# Substitutions in a nanobody against a Bacteroidota sorting domain protein

The target was the secretion system C-terminal sorting domain-containing protein from Bacteroidota.

Target sequence: MSLGNVKLSAHADLPSIGIVDLGPTFSINPNPVSGTFFYVNLNFTEAQYPEAVIVINDILGKVVFSYTIRKSDYATSQIRVDLSDVMLDKGIYFLQIKSGDATKTLKLAIR

Starting nanobody sequence: DVQLVESGGGLVQPGGSLRLSCAASESNFRYDNMAWYRQGPGEQRELVAVITFQGNTNYADSVKGRFTISRDNAKNMVYLLMSNLRPEDTAVYYCNRGRQEPWGQGTQVTVSS

Backbone model:
Amino acid sequence: MSLGNVKLSAHADLPSIGIVDLGPTFSINPNPVSGTFFYVNLNFTEAQYPEAVIVINDILGKVVFSYTIRKSDYATSQIRVDLSDVMLDKGIYFLQIKSGDATKTLKLAIR
Amino acid sequence: DVQLVESGGGLVQPGGSLRLSCAASESNFRYDNMAWYRQGPGEQRELVAVITFQGNTNYADSVKGRFTISRDNAKNMVYLLMSNLRPEDTAVYYCNRGRQEPWGQGTQVTVSS
């Protein structure tokens, strides 16, 4: 469905409230991350955005972490992301959740 | 929801070899960084080897040159080939997706003469 990119027509009716696709929205806690892990809290269901994946990119767009959201993660709506085995430098990263063509991105700061 | 199942452990003499297997029940495995960990008696769980979704590998210093991690995304499998085993490799071995709860039951490796 391409309604994630709402099209407005000057010839047609006003856009319907509630048809805007906000994507697989989520929050990150803590951010900045100063310890070895953080939580991703999902604001969507499996039915809305199935087989979603978490992808973390550095500022150059290089993927430095990837994780497939599982059925149990959807059930709790919370994922503990542990960074202790990943050698990430301190800095700014971008965390994306993707499901099919749908994407939502937040900034992740690692201290 | 069966997440990850470890197998292939056993009793082996020093210098021997074992191949551990990790089966994932979910089909979208190819995007996951996967790793093997081990926990000896009275010890904390420690990283043994990691394989990224891109296929890059890294190993704990204590196992470099002896252990090989690999993956088969078509079969949703991760493997740990252990060669030249030593008594200090005795542990329960676990696979995981970045230290995610819950952990599996693991597979026991015992290296003893």

All structures and outcomes here were computed rather than measured, and real binding may differ.

## Step 1: Q100N

Q100N shortened the binder's Gln100, in CDR3, whose contacts were unknown because the starting design could not be placed reliably on the target. Modelled in complex, the variant seemed no different as a binder. Its placement was also uncertain, and the starting design remained the running best.

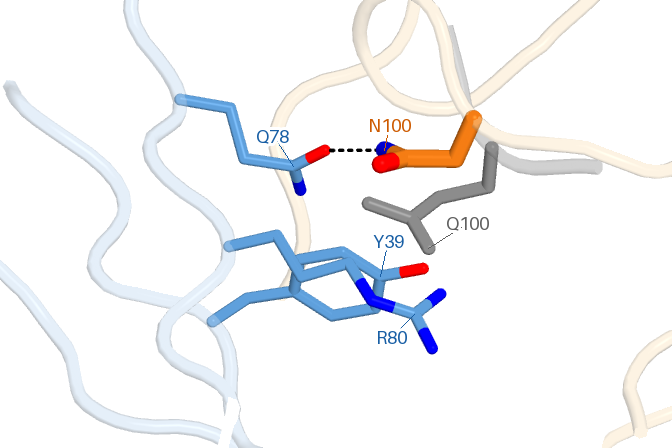
Q100N, overlaid on the variant's pose, with the old side chain gray, the new one orange and target residues Tyr39, Gln78 and Arg80 blue. Here and below, any dashes link polar atoms that lie close in one sampled model; the discussion ignores those that don't recur across predictions.

## Step 2: N28V

The binder's Asn28, in CDR1, had no known partner. Carrying N28V, the binder was predicted to bind worse than the running best. Valine traded a polar amide for a hydrophobic branch, but no dependable contacts explained the loss.

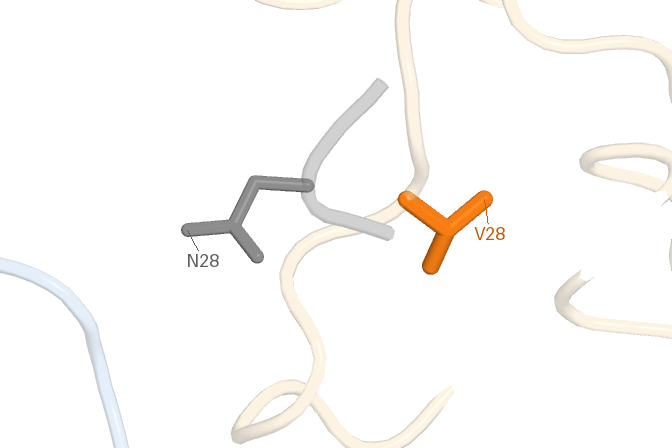
N28V in overlay, with no target residue close enough to draw.

## Step 3: R99N

R99N removed a positive charge from the binder's CDR3, where contacts were still undefined. The computed verdict was an impaired binder. The complex stayed uncertain, leaving the cause open.

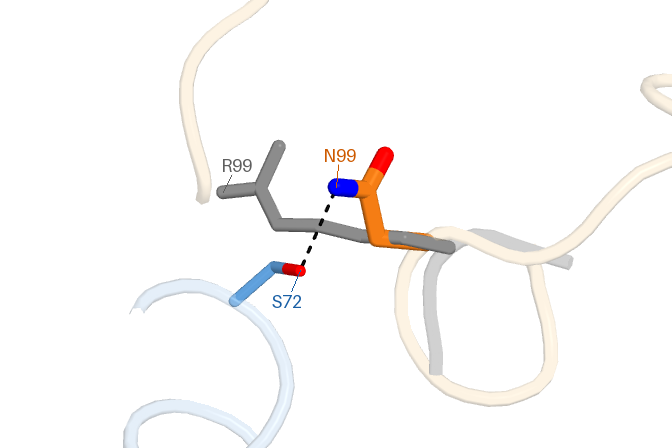
R99N in overlay, with target Ser72.

## Step 4: D32N

D32N neutralized the binder's Asp32, a CDR1 residue without established contacts, while keeping its size. Predicted binding deteriorated. The carboxylate may have mattered, though no trustworthy structure showed how.

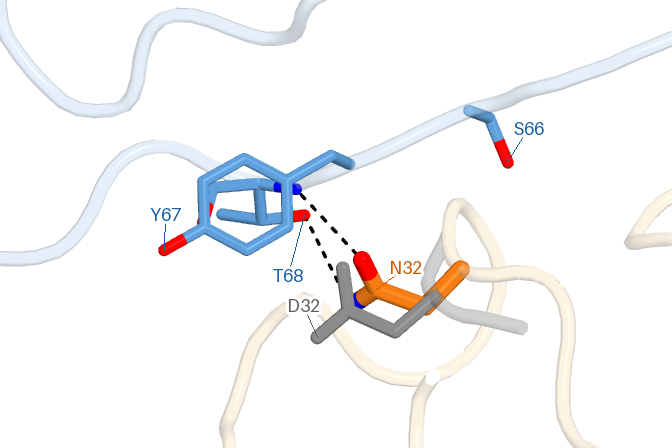
D32N with target Ser66, Tyr67 and Thr68.

## Step 5: D32I

D32I made the same aspartate hydrophobic. In the model, this probably impaired binding, and the placement remained doubtful. Both losses here were consistent with a preference for aspartate.

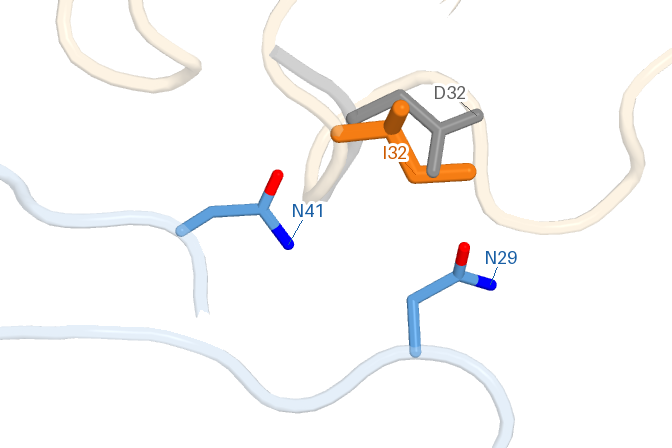
D32I in overlay, with target Asn29 and Asn41.

## Step 6: G98P+Q100N

This pair stiffened the binder's CDR3 at Gly98 and shortened Gln100, neither of which had assignable contacts. The prediction judged it detrimental, again without a reliable complex. Since Q100N alone had been neutral, proline was the likelier cause in this background.

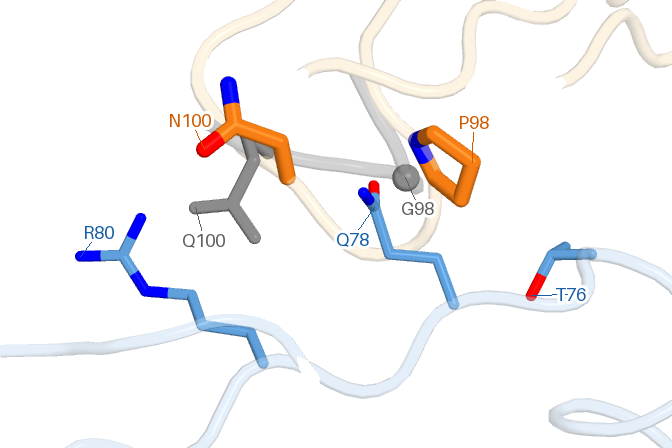
G98P+Q100N in overlay, with target Thr76, Gln78 and Arg80.

## Step 7: N33T+Q100N

Here Q100N accompanied threonine in place of the binder's Asn33, in CDR1; neither old residue had known partners. The modelled variant appeared to be a stronger binder and became the running best, carrying both substitutions forward.

The binder now had a credible position. Its Thr33 rested against target Phe65 and hydrogen-bonded with target Ser66 through both backbone and hydroxyl. Those target residues lie in a strand, whose exposed backbone can suit a short, strand-favoring residue like threonine. Binder Asn100 only grazed target Tyr67 and Arg80. With Q100N neutral alone, N33T probably drove the gain, though it was never tried separately.

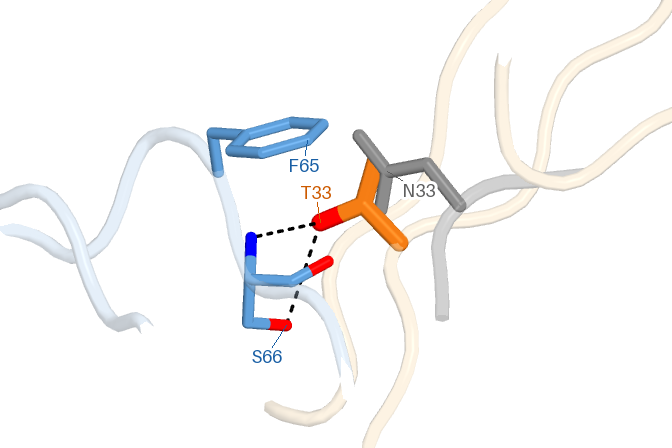
N33T with target Phe65 and Ser66.

## Step 8: T33M

T33M put a long, flexible side chain where the binder's Thr33 met target Phe65 and Ser66. With it, the binder was expected to bind less well than the running best. Met33 kept the backbone hydrogen bonds and the Phe65 contact and reached target Val86, but the hydroxyl's bonds were gone. Elsewhere, binder Phe53 gained contact with target Val55, while binder Val50 lost target Met87. The new packing apparently could not repay these losses.

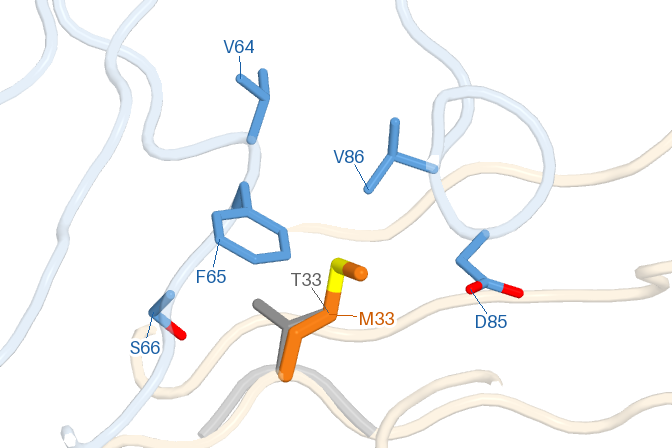
T33M with target Phe65, Ser66 and Val86.

## Step 9: F53V

F53V shrank the binder's Phe53, in CDR2, which lay against target Val63 and Ser66. The prediction was an impaired binder. Val53 merely brushed Ser66, suggesting that it was too short to cover the surface the ring had reached.

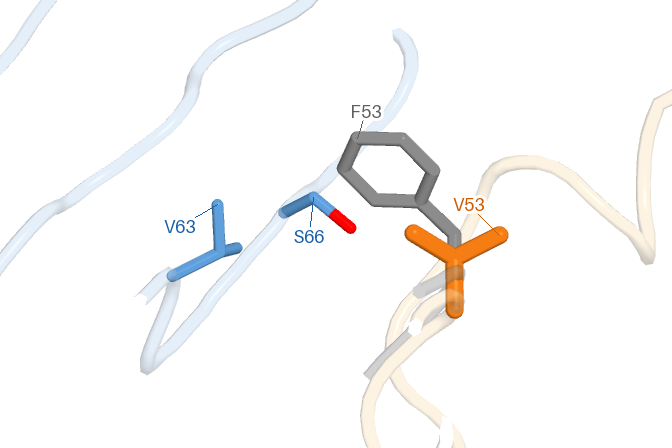
F53V with target Val63 and Ser66.

## Step 10: T33I

T33I kept the branching of the binder's Thr33 but replaced the hydroxyl that bonded to target Ser66 with an ethyl group. Computed binding deteriorated sharply, and the binder could no longer be placed reliably. Branching alone was evidently insufficient; the lost hydroxyl, the added bulk or both probably mattered.

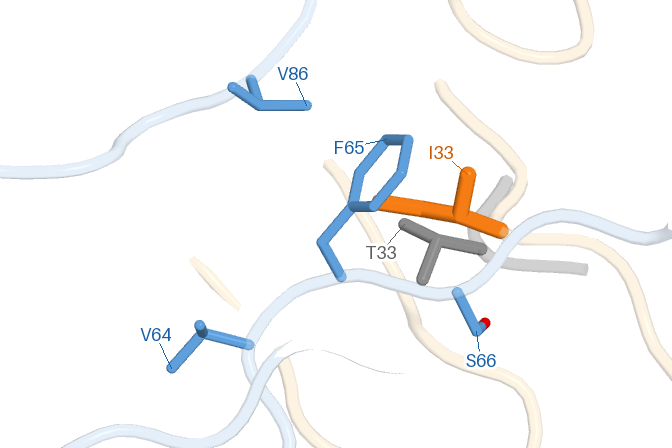
T33I with target Val64, Phe65, Ser66 and Val86.

## Step 11: T33L

T33L offered leucine in place of the binder's threonine beside target Phe65 and Ser66. It was predicted to impair binding, and no dependable complex emerged. Methionine, isoleucine and leucine together suggested that this site favored a small hydrogen-bonding group over hydrophobic bulk.

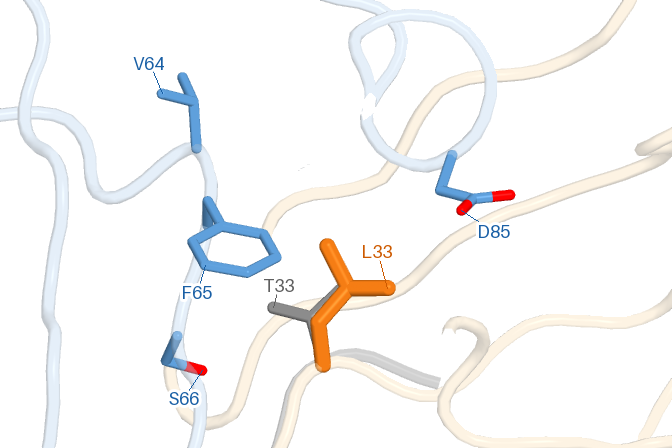
T33L with target Val64, Phe65, Ser66 and Asp85.

## Step 12: R99K

R99K preserved the charge of the binder's Arg99, which then leaned on target Asp85. The computed effect was inconsequential, and the running best kept arginine. Lys99 lay against target Tyr67 instead, while binder Glu101 lost its salt bridge to target Arg70. Either long, positive side chain seemed acceptable at this stage.

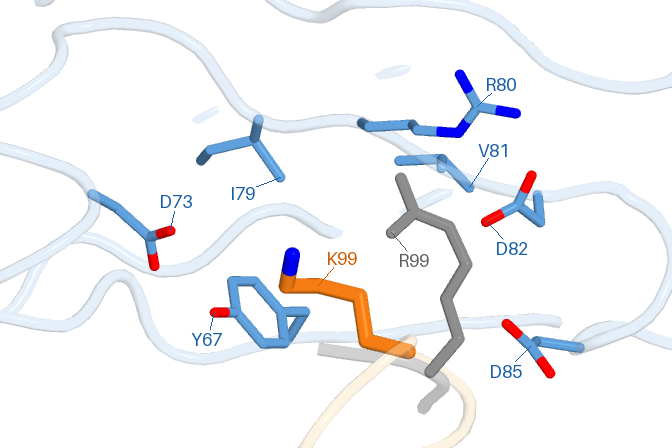
R99K with target Tyr67, Asp73, Ile79, Arg80 and Asp85.

## Step 13: T33N+G98I

This pair returned the binder's Thr33, partner of target Phe65 and Ser66, to asparagine and enlarged its Gly98, which skimmed target Asp85. As modelled, the variant looked a far weaker binder, with no settled placement. Losing threonine was a plausible cause, but the isoleucine's share could not be separated.

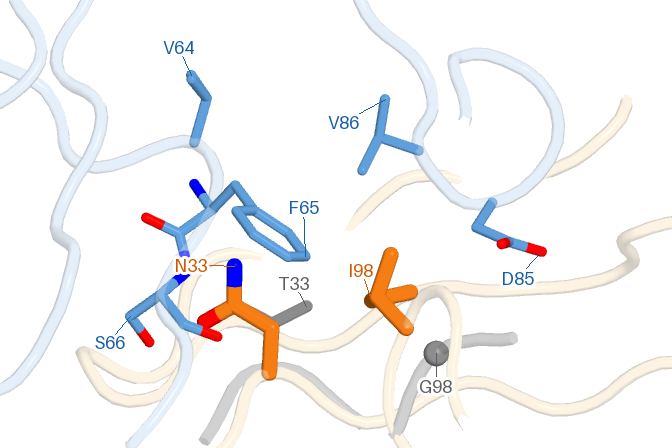
T33N+G98I laid onto the earlier pose, with target Phe65, Ser66 and Asp85.

## Step 14: Y31L

Y31L replaced the binder's Tyr31, in CDR1, which touched target Val53 and hydrogen-bonded through its backbone to target Ser66. Carrying leucine, the binder was predicted to bind better than the running best, and took its place. Leu31 kept the backbone bond but gave up the Val53 contact. The ring was apparently dispensable, although these contacts did not explain the improvement.

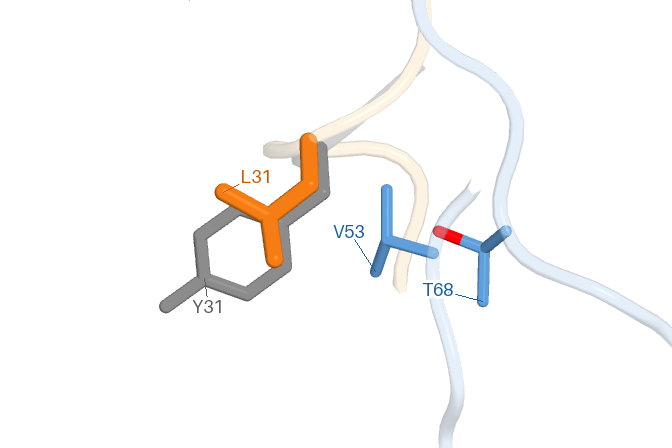
Y31L with target Val53 and Thr68.

## Step 15: F53L+R99N

F53L removed the binder's ring from target Val63 and Ser66, while R99N shortened and neutralized its Arg99. In the current running best, that arginine lay along target Tyr67 and Ile79, formed a salt bridge with Asp73, and hydrogen-bonded to Tyr67 and the Arg80 backbone.

The modelled verdict was a severely impaired binder, whose position became uncertain. Asparagine probably could not sustain arginine's network, but both positions had been sensitive before, so neither substitution could take sole blame.

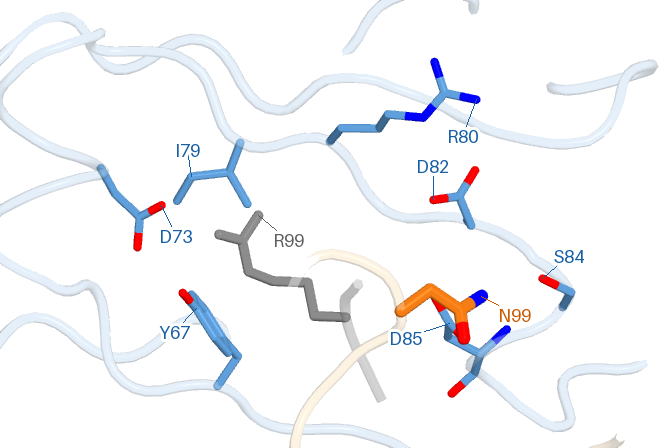
R99N laid onto the earlier pose, with target Tyr67, Asp73, Ile79 and Arg80.

## Step 16: G98P

G98P put a rigid ring at the binder's Gly98, which had only a glancing contact with target Asp85. Predicted binding improved, and the variant became the running best. Pro98 nestled against target Phe65, and the backbones of binder Pro98 and Arg99 gained hydrogen bonds to target Arg70, although binder Glu101 lost its salt bridge there.

Proline probably added packing while holding CDR3 in a useful shape. It had accompanied a loss in step 6, before Thr33 and Leu31 were present, so its value seemed to depend on the rest of the interface.

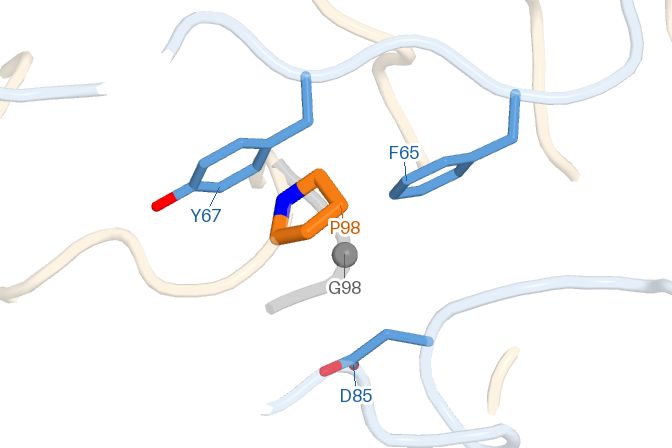
G98P with target Phe65, Tyr67 and Asp85.

## Step 17: T33E+R99F

T33E placed an acid where the binder's Thr33 bonded to target Ser66, and R99F put a nonpolar ring where its Arg99 engaged target Tyr67 and Asp73. The prediction rated the pair highly detrimental and gave no credible complex. Glutamate may have been too long for the strand, and phenylalanine could form no salt bridge, but their effects were not isolated.

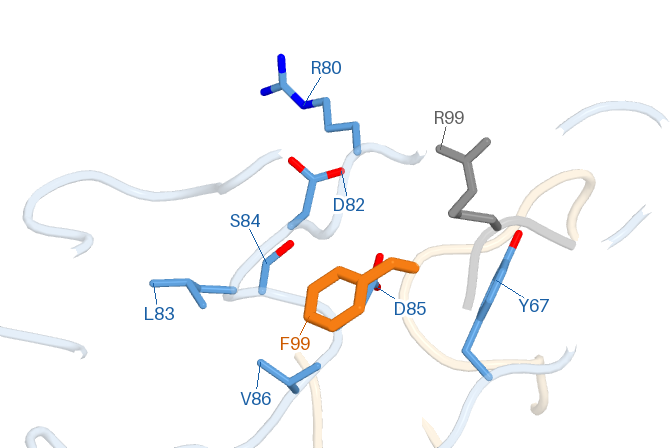
R99F laid onto the earlier pose, with target Tyr67, Arg80, Asp82 and Asp85.

## Step 18: D32Y

D32Y enlarged the binder's Asp32, which hydrogen-bonded to both the side chain and backbone of target Thr68. It was computed to impair binding greatly, leaving the binder without a clear placement. Tyrosine probably could not reproduce the compact carboxylate's bonds, in keeping with the earlier losses for asparagine and isoleucine.

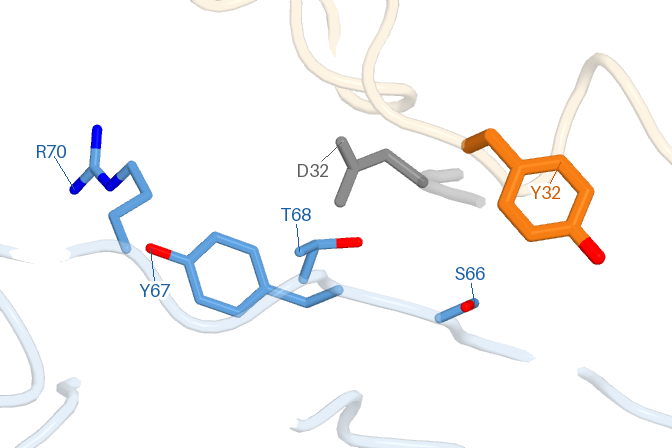
D32Y with target Ser66, Tyr67, Thr68 and Arg70.

## The final design: Y31L+N33T+G98P+Q100N

The overall best came from step 16. It was predicted to bind far better than the starting design, with a confidently modelled interface.

Final sequence: DVQLVESGGGLVQPGGSLRLSCAASESNFRLDTMAWYRQGPGEQRELVAVITFQGNTNYADSVKGRFTISRDNAKNMVYLLMSNLRPEDTAVYYCNRPRNEPWGQGTQVTVSS

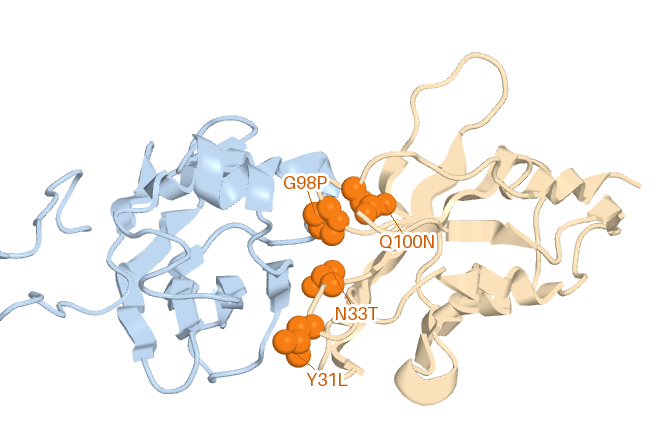
The final complex, with the target pale blue, the binder pale orange and the side chains of Y31L+N33T+G98P+Q100N as orange spheres.

## What this target wants from a binder

The predictions favored short polar side chains along the target strand from Phe65 to Thr68: threonine at binder position 33, bonding to Ser66, and aspartate at 32, bonding to Thr68. Binder position 31 bonded through its backbone, with leucine preferred to tyrosine.

In CDR3, they favored proline at 98 against target Phe65, once Leu31 and Thr33 were present. Position 99 suited a long, positive side chain, with arginine reaching target Tyr67 and Asp73, while glutamine and asparagine seemed interchangeable at 100.

In CDR2, they favored phenylalanine at 53 over target Val63. Binder Thr52, Gln54 and Asn56 also met Val63, and binder Leu47, Val50 and Asn58 met target Met87. Binder Tyr37 bonded to target Asp85, and binder Asp1 paired with target Arg70, but none of these supporting positions was varied.

The predictions argued against larger hydrophobic residues at binder position 33, replacing the aspartate at 32, shrinking the side chain at 53, and removing the positive charge at 99.